Mutations in a minibinder against an isochorismatase-like protein

The target is an isochorismatase-like domain-containing protein from unclassified Candidatus Hadarchaeia.

Target sequence: MVRIDGTSFGSITVDGKHYLHDVWILADGSIRRRNRNHEFTLNEFDFLLKGKPELVIVGTGQSGCVEVDKEASELAVKQGVKIIDEITPDALKQYNEEANAGRKVAGAFHVTC

Starting binder sequence: LSEKAREIITKMQRVLTSIKMLFKMVENEGGVTEDSKETFRLDVQLLIKHIKNFFKQVEIDNQ

Computed backbone of the complex, before any changes:
């Protein structure tokens, strides 16, 4: 079970490992590097949907600079997969809560702005 | 200012906070990396975008 231990500007700690970059947490629990982007794009959402998550959590940065693309939001409605976007400190708490509740969760976490 | 124009100011303030944090990372030595350079570049680009949007919104508001 994947657990996000904490975050600070420029970093996030997942399962005791420190990442100095943005991360994806895939629905199967694997962790991938997310390239820095102030948009959560349709392509990014399509990629995360391949694992068939029940919901997708977007950590929008320490100051909330990431915005979810309109096309991604529209696809979420069509597919019935909820996107929850919050500043990254709050997004990690939501991720842990939903994962502990047994939901299949994917996430994209921006760790700077 | 309109509510929309005020929202853009808030977005600019968020980017400025990030830039201040980047200065702190640079001062601590461990913050000068290819990743921190990329973050700074993206922050500056986002700030420029918000500045343009702000002035556009003020023009709309004054119509």

Every structure and binding outcome below is predicted by computer, and none is measured.

1. Q: Each mutant is compared with the reference, the best design so far, which at first is the starting binder. What does D43W, in helix 2, do? A: It is strongly disfavored by the calculation. The binder's Asp43 only grazes target His38 and Cys113, and with tryptophan there the binder cannot be placed reliably. The large indole ring probably needs more room than this spot offers.

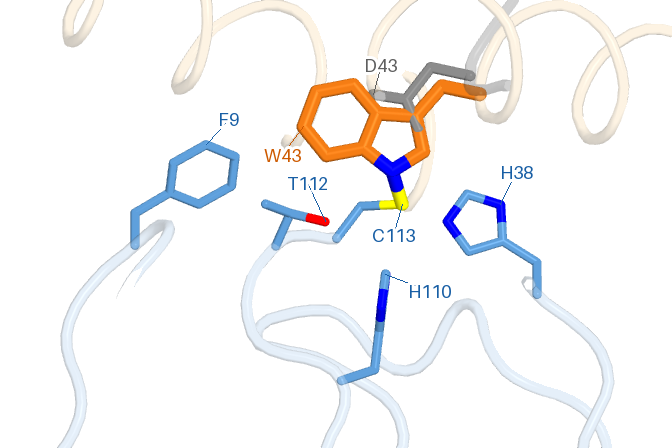
D43W with target Phe9, His38, His110, Thr112 and Cys113, showing the old side chain in gray, the new in orange and target residues in blue. These views use one predicted model apiece and draw its polar contacts as dashes; some don't hold up in repeat predictions, and the text doesn't count them.

2. Q: How does M25K, in helix 1, compare? A: This mutant is a better predicted binder and becomes the reference. Binder Lys25 rests against target Phe9 as methionine did, while elsewhere binder Asp35 loses its salt bridge to target Arg33. The contacts do not explain the gain, though lysine may suit the site by offering the ring a long hydrocarbon stem and the solvent a charged tip.

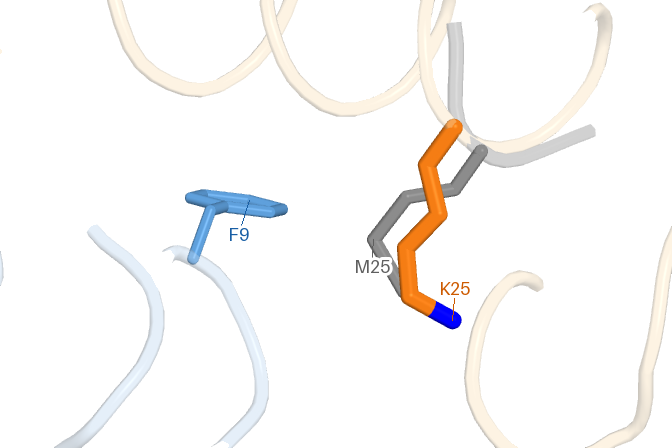
M25K beside target Phe9.

3. Q: What follows from E38P in helix 2? A: The result is a far poorer predicted binder. The binder's Glu38 makes only marginal contact with target Arg36 at this stage, yet the mutant has no dependable binding arrangement. Proline lacks the backbone NH needed for helical hydrogen bonding, so a distorted helix is a likelier cause than the lost contact.

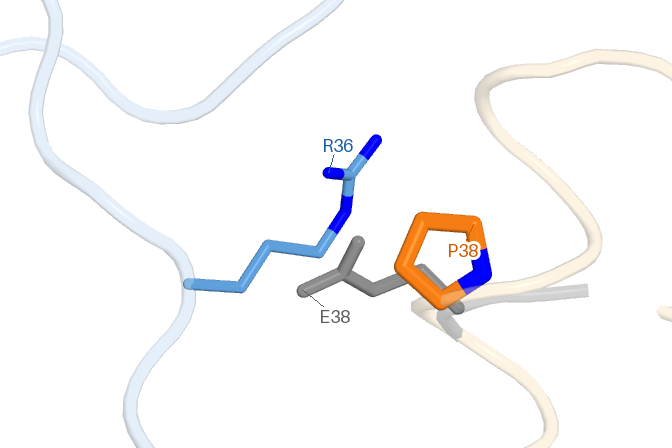
E38P with target Arg36.

4. Q: Suppose helix 2 carries D43P instead? A: The calculation disfavors it heavily. In the current reference, binder Asp43 lies against target Cys113, whereas the proline mutant yields no trustworthy complex. Proline probably disturbs the helix, and since tryptophan also fares badly here, the small, polar aspartate may itself matter.

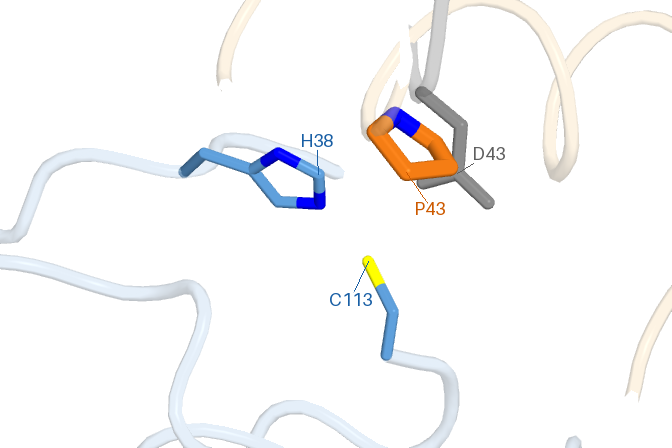
D43P with target His38 and Cys113.

5. Q: How does L46Y, further along helix 2, fare? A: It makes a much poorer predicted binder. The binder's Leu46 nestles against target His38 and Cys65, but with tyrosine the binder's placement becomes uncertain. A space that fits a branched aliphatic group may be unable to take a longer, rigid ring with a polar end.

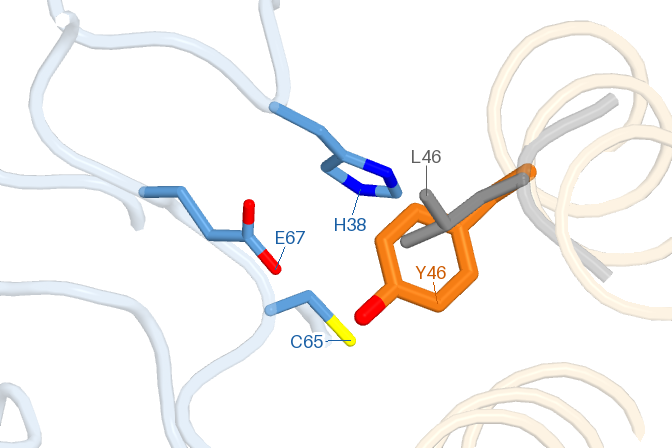
L46Y with target His38, Cys65 and Glu67.

6. Q: What is the effect of M21Y in helix 1? A: The mutation is sharply disfavored by the calculation. Binder Met21 leans on target Phe9, and no convincing complex emerges once it is tyrosine. Two aromatic rings can stack, but only with suitable geometry, and flexible methionine presumably molds itself to Phe9 more easily.

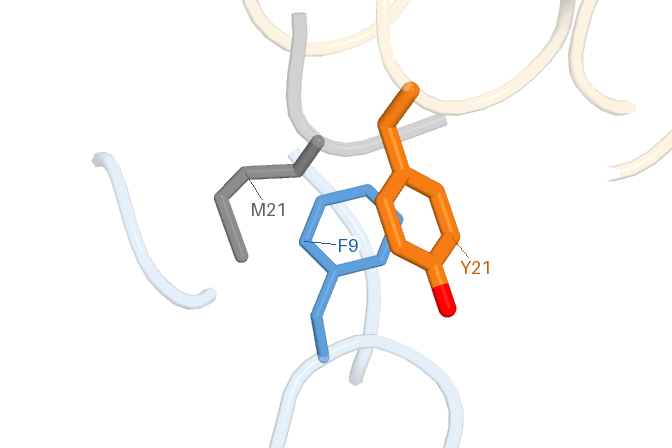
M21Y beside target Phe9.

7. Q: Where does V26I, in helix 1, stand against the reference? A: It is favored by the calculation, so the reference now carries M25K/V26I. Neither valine nor isoleucine at this binder position keeps a steady contact with the target, which leaves the gain unexplained by contacts. The extra carbon might improve packing within the binder, and isoleucine is also somewhat more at home in a helix.

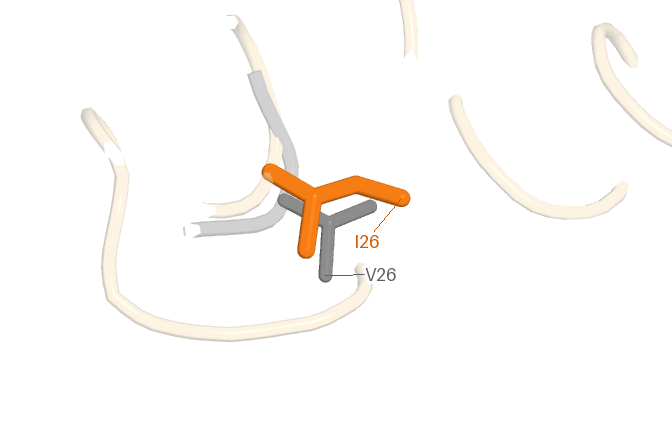
V26I, with no target residue near enough to be drawn.

8. Q: What happens with R14M in helix 1? A: A far poorer predicted binder results. The binder's Arg14 lies along target Ser63, and the methionine mutant cannot be positioned with any assurance. Methionine retains much of arginine's length but has no charge, which suggests that a long side chain alone is not enough here.

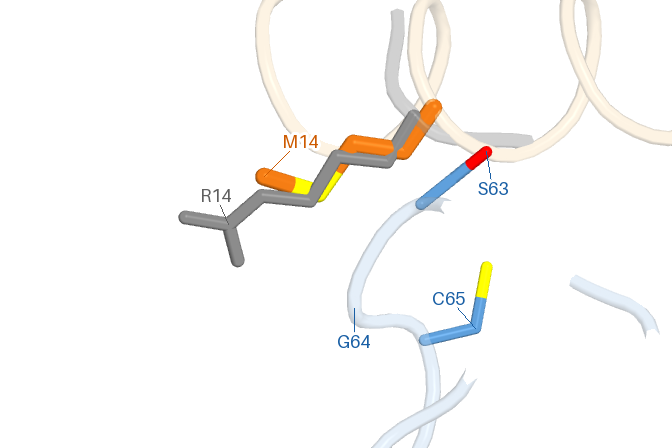
R14M with target Ser63, Gly64 and Cys65.

9. Q: How does the calculation treat K25S in helix 1? A: It disfavors the mutation, and Lys25 stays. Binder Ser25 still touches target Phe9, so the partner is unchanged. Serine is short and polar, however, and probably gives the ring less nonpolar surface than the stem of lysine does.

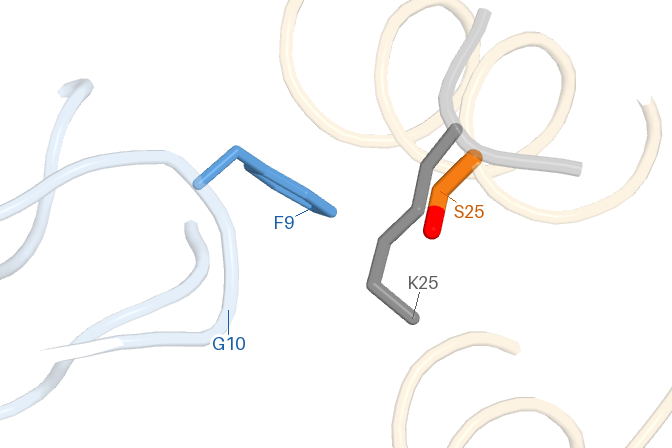
K25S with target Phe9 and Gly10.

10. Q: What comes of R14E, a charge reversal in helix 1? A: It is strongly disfavored by the calculation. Where binder Arg14 meets target Ser63 in the reference, the glutamate mutant has no reliable bound structure. Together with the methionine result, this points to a preference for positive charge, although a contact with neutral serine does not reveal why.

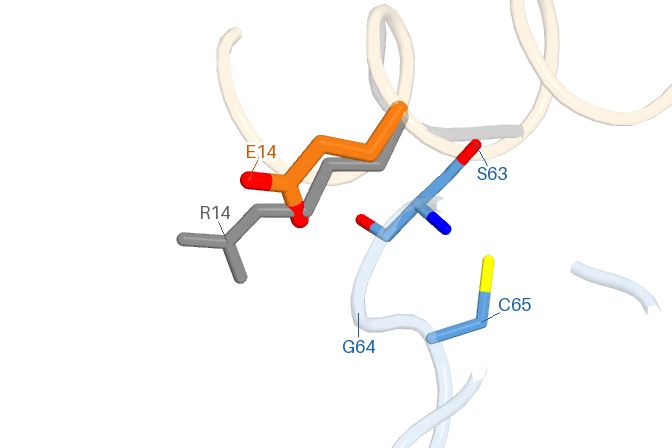
R14E, laid onto the reference pose, with target Ser63, Gly64 and Cys65.

11. Q: And T17P, in the middle of helix 1? A: This mutant is a much poorer predicted binder. Binder Thr17 only brushes target Ser63, and proline makes no lasting target contact, but the effects spread. Binder Ser18 loses its hydrogen bond to the backbone of target Cys113, binder Lys25 leaves target Phe9, and binder Asp43 leaves Cys113. A new backbone hydrogen bond between binder Arg14 and Ser63, and new packing of Ser18 against Phe9, do not compensate. Proline likely bends the helix and shifts its binding face.

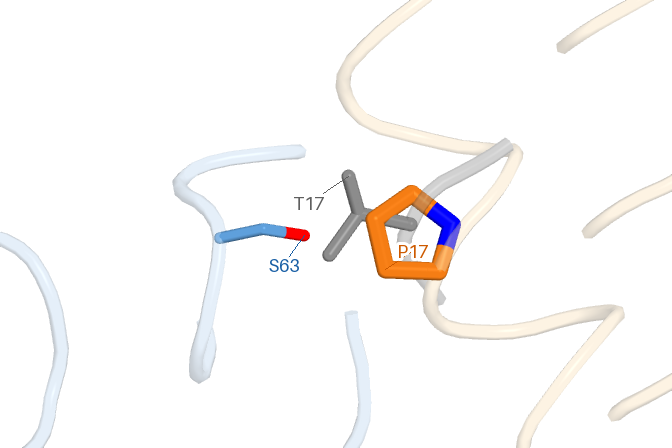
T17P beside target Ser63.

12. Q: What does T39I do in helix 2? A: It gives a far better predicted binder, and the reference becomes M25K/V26I/T39I. Binder Thr39 sits against target Thr112, while Ile39 reaches both Thr112 and target Arg36. Isoleucine keeps threonine's branched shape but trades the hydroxyl for an ethyl group. That plausibly suits the methyl of Thr112 and the hydrocarbon stem of Arg36, since even polar residues present nonpolar surface.

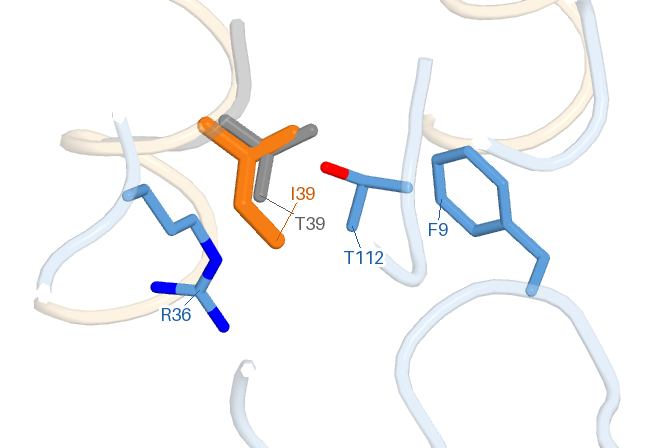
T39I with target Phe9, Arg36 and Thr112.

13. Q: How does R14K, in helix 1, compare? A: The calculation rates it about level with the reference, so Arg14 is retained. Binder Lys14 lies against target Ser63 just as arginine does. With methionine and glutamate both strongly disfavored, the simplest inference is that this position needs a long, positively charged side chain, and either will serve.

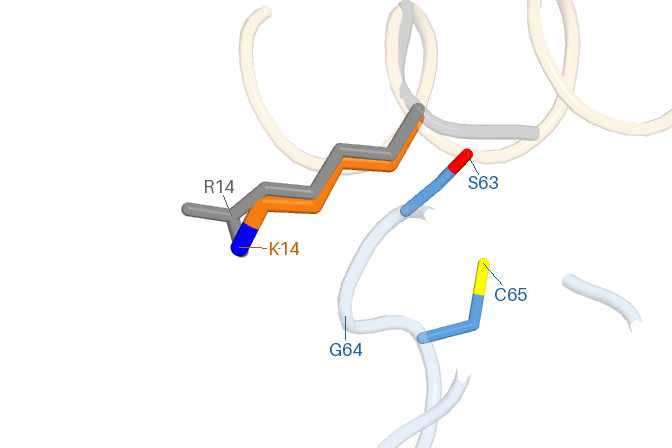
R14K with target Ser63, Gly64 and Cys65.

14. Q: What is the outcome of V15L in helix 1? A: The mutant is a poorer predicted binder. Binder Val15 scarcely reaches target Cys65 and Cys113, whereas leucine presses against both, but binder Asp43 loses its own contact with Cys113. The larger side chain may crowd the area, making its contacts at the expense of the other helix.

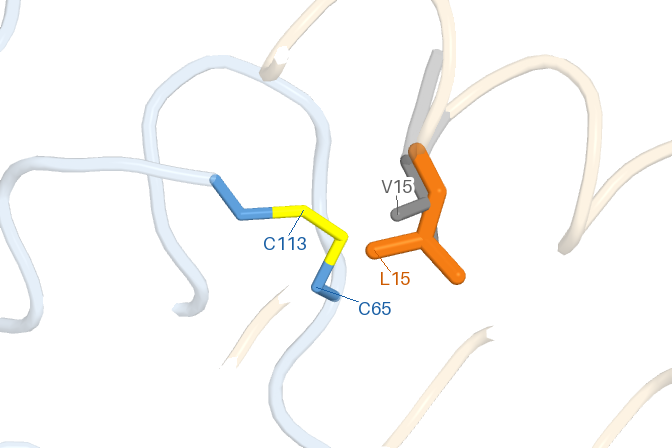
V15L with target Cys65 and Cys113.

15. Q: What about D35M, near the start of helix 2? A: It is disfavored by the calculation. Binder Asp35 forms a salt bridge with target Arg36, and methionine replaces this with packing against target Leu20 and Arg36. At this position the charge pair appears to be worth more than added nonpolar contact.

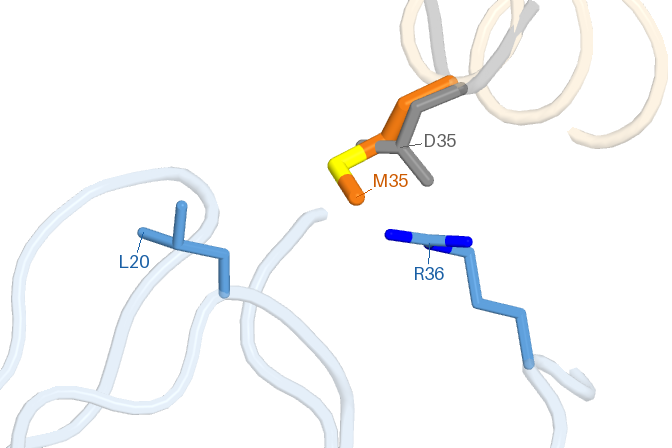
D35M with target Leu20 and Arg36.

16. Q: How does I39E, in helix 2, fare? A: It is a far poorer predicted binder. Binder Glu39 keeps isoleucine's contacts with target Arg36 and Thr112, and adds a salt bridge to the first and a hydrogen bond to the second. Meanwhile binder Glu38 loses the salt bridge it makes with Arg36 in the current reference. The neighboring acids may compete for one arginine, and stripping water from a carboxylate probably costs more than the new bonds repay.

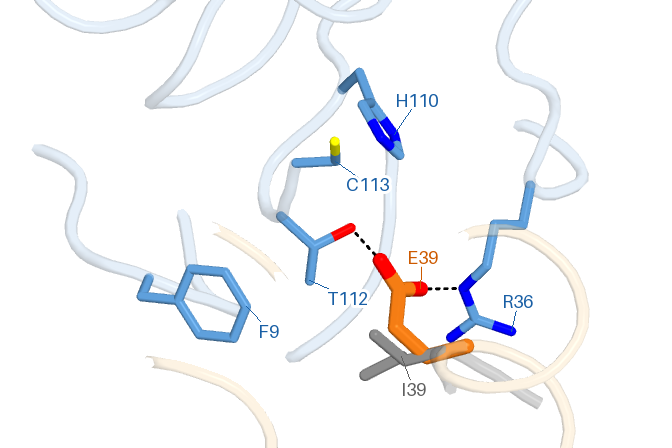
I39E with target Phe9, Arg36, His110, Thr112 and Cys113.

17. Q: What if the same position takes a neutral amide, as in I39Q? A: The calculation disfavors this by a wide margin. Like isoleucine, binder Gln39 touches target Arg36 and Thr112, and it also hydrogen bonds to both, but binder Asp43 comes away from target Cys113. As glutamine is uncharged, the result suggests that the site prefers a nonpolar fit even when hydrogen bonds are available.

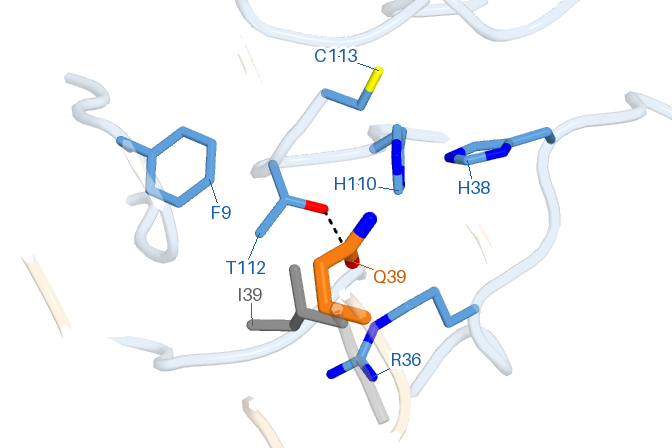
I39Q with target Phe9, Arg36, His38, His110, Thr112 and Cys113.

18. Q: What does a positive charge there, I39K, bring? A: It produces a much poorer predicted binder. The modelled binder adopts a different pose, in which its Lys39 pairs with target Glu98 and lies near the like charge of target Arg103, in place of isoleucine's contacts with target Arg36 and Thr112. Lysine is presumably unwelcome in a snug site beside Arg36, in keeping with the other polar residues tried here.

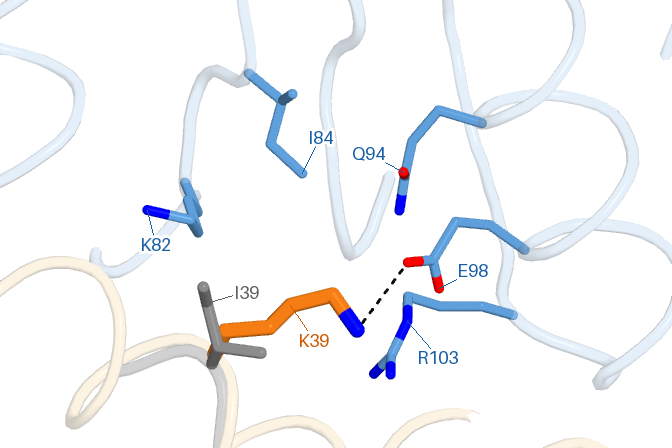
I39K, with the reference binder laid onto the mutant's pose, among target Lys82, Ile84, Gln94, Glu98 and Arg103.

19. Q: What is the effect of K49R in helix 2? A: Predicted binding is essentially unchanged, and the reference keeps Lys49. Both lysine and arginine at this binder position form a salt bridge with target Glu39. The shape of the positive group seems to matter little as long as it reaches the acid.

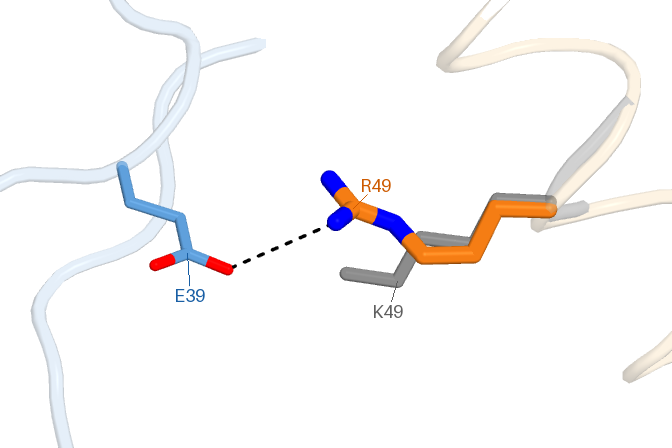
K49R beside target Glu39.

The best design of the series is M25K/V26I/T39I, a far better predicted binder than the start, with a confidently modelled interface.

Final binder sequence: LSEKAREIITKMQRVLTSIKMLFKKIENEGGVTEDSKEIFRLDVQLLIKHIKNFFKQVEIDNQ

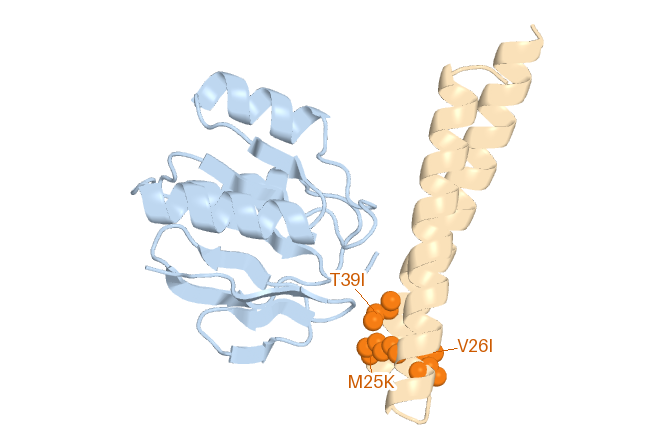
The whole final complex, with the target in pale blue, the binder in pale orange and the M25K/V26I/T39I side chains as orange spheres.

Against this target's loops, the predictions favor two intact helices that combine close packing with charge pairs. On binder helix 1, Met21, Leu22 and Lys25 gather around target Phe9, with methionine preferred to tyrosine at 21 and lysine preferred to methionine or serine at 25. Binder position 14, beside target Ser63, calls for arginine or lysine, and isoleucine is favored over valine at 26 despite having no steady target contact. Binder Ser18 hydrogen bonds to the backbone of target Cys113 and binder Lys11 pairs with target Glu67, though no mutant tests either.

On helix 2, the predictions most clearly favor a branched, nonpolar isoleucine at 39, against target Arg36 and Thr112. That arginine also takes salt bridges from binder Asp35 and Glu38 and packing from binder Leu42. Further along, the favored binder has a small aspartate at 43 against target Cys113, leucine at 46 against target His38 and Cys65, and either lysine or arginine at 49 for target Glu39. The changes to avoid in the binder are proline within either helix, bulky aromatics at 21, 43 or 46, leucine at 15, loss of the charge at 14 or 35, and polar or charged side chains at 39, even when they add hydrogen bonds or salt bridges.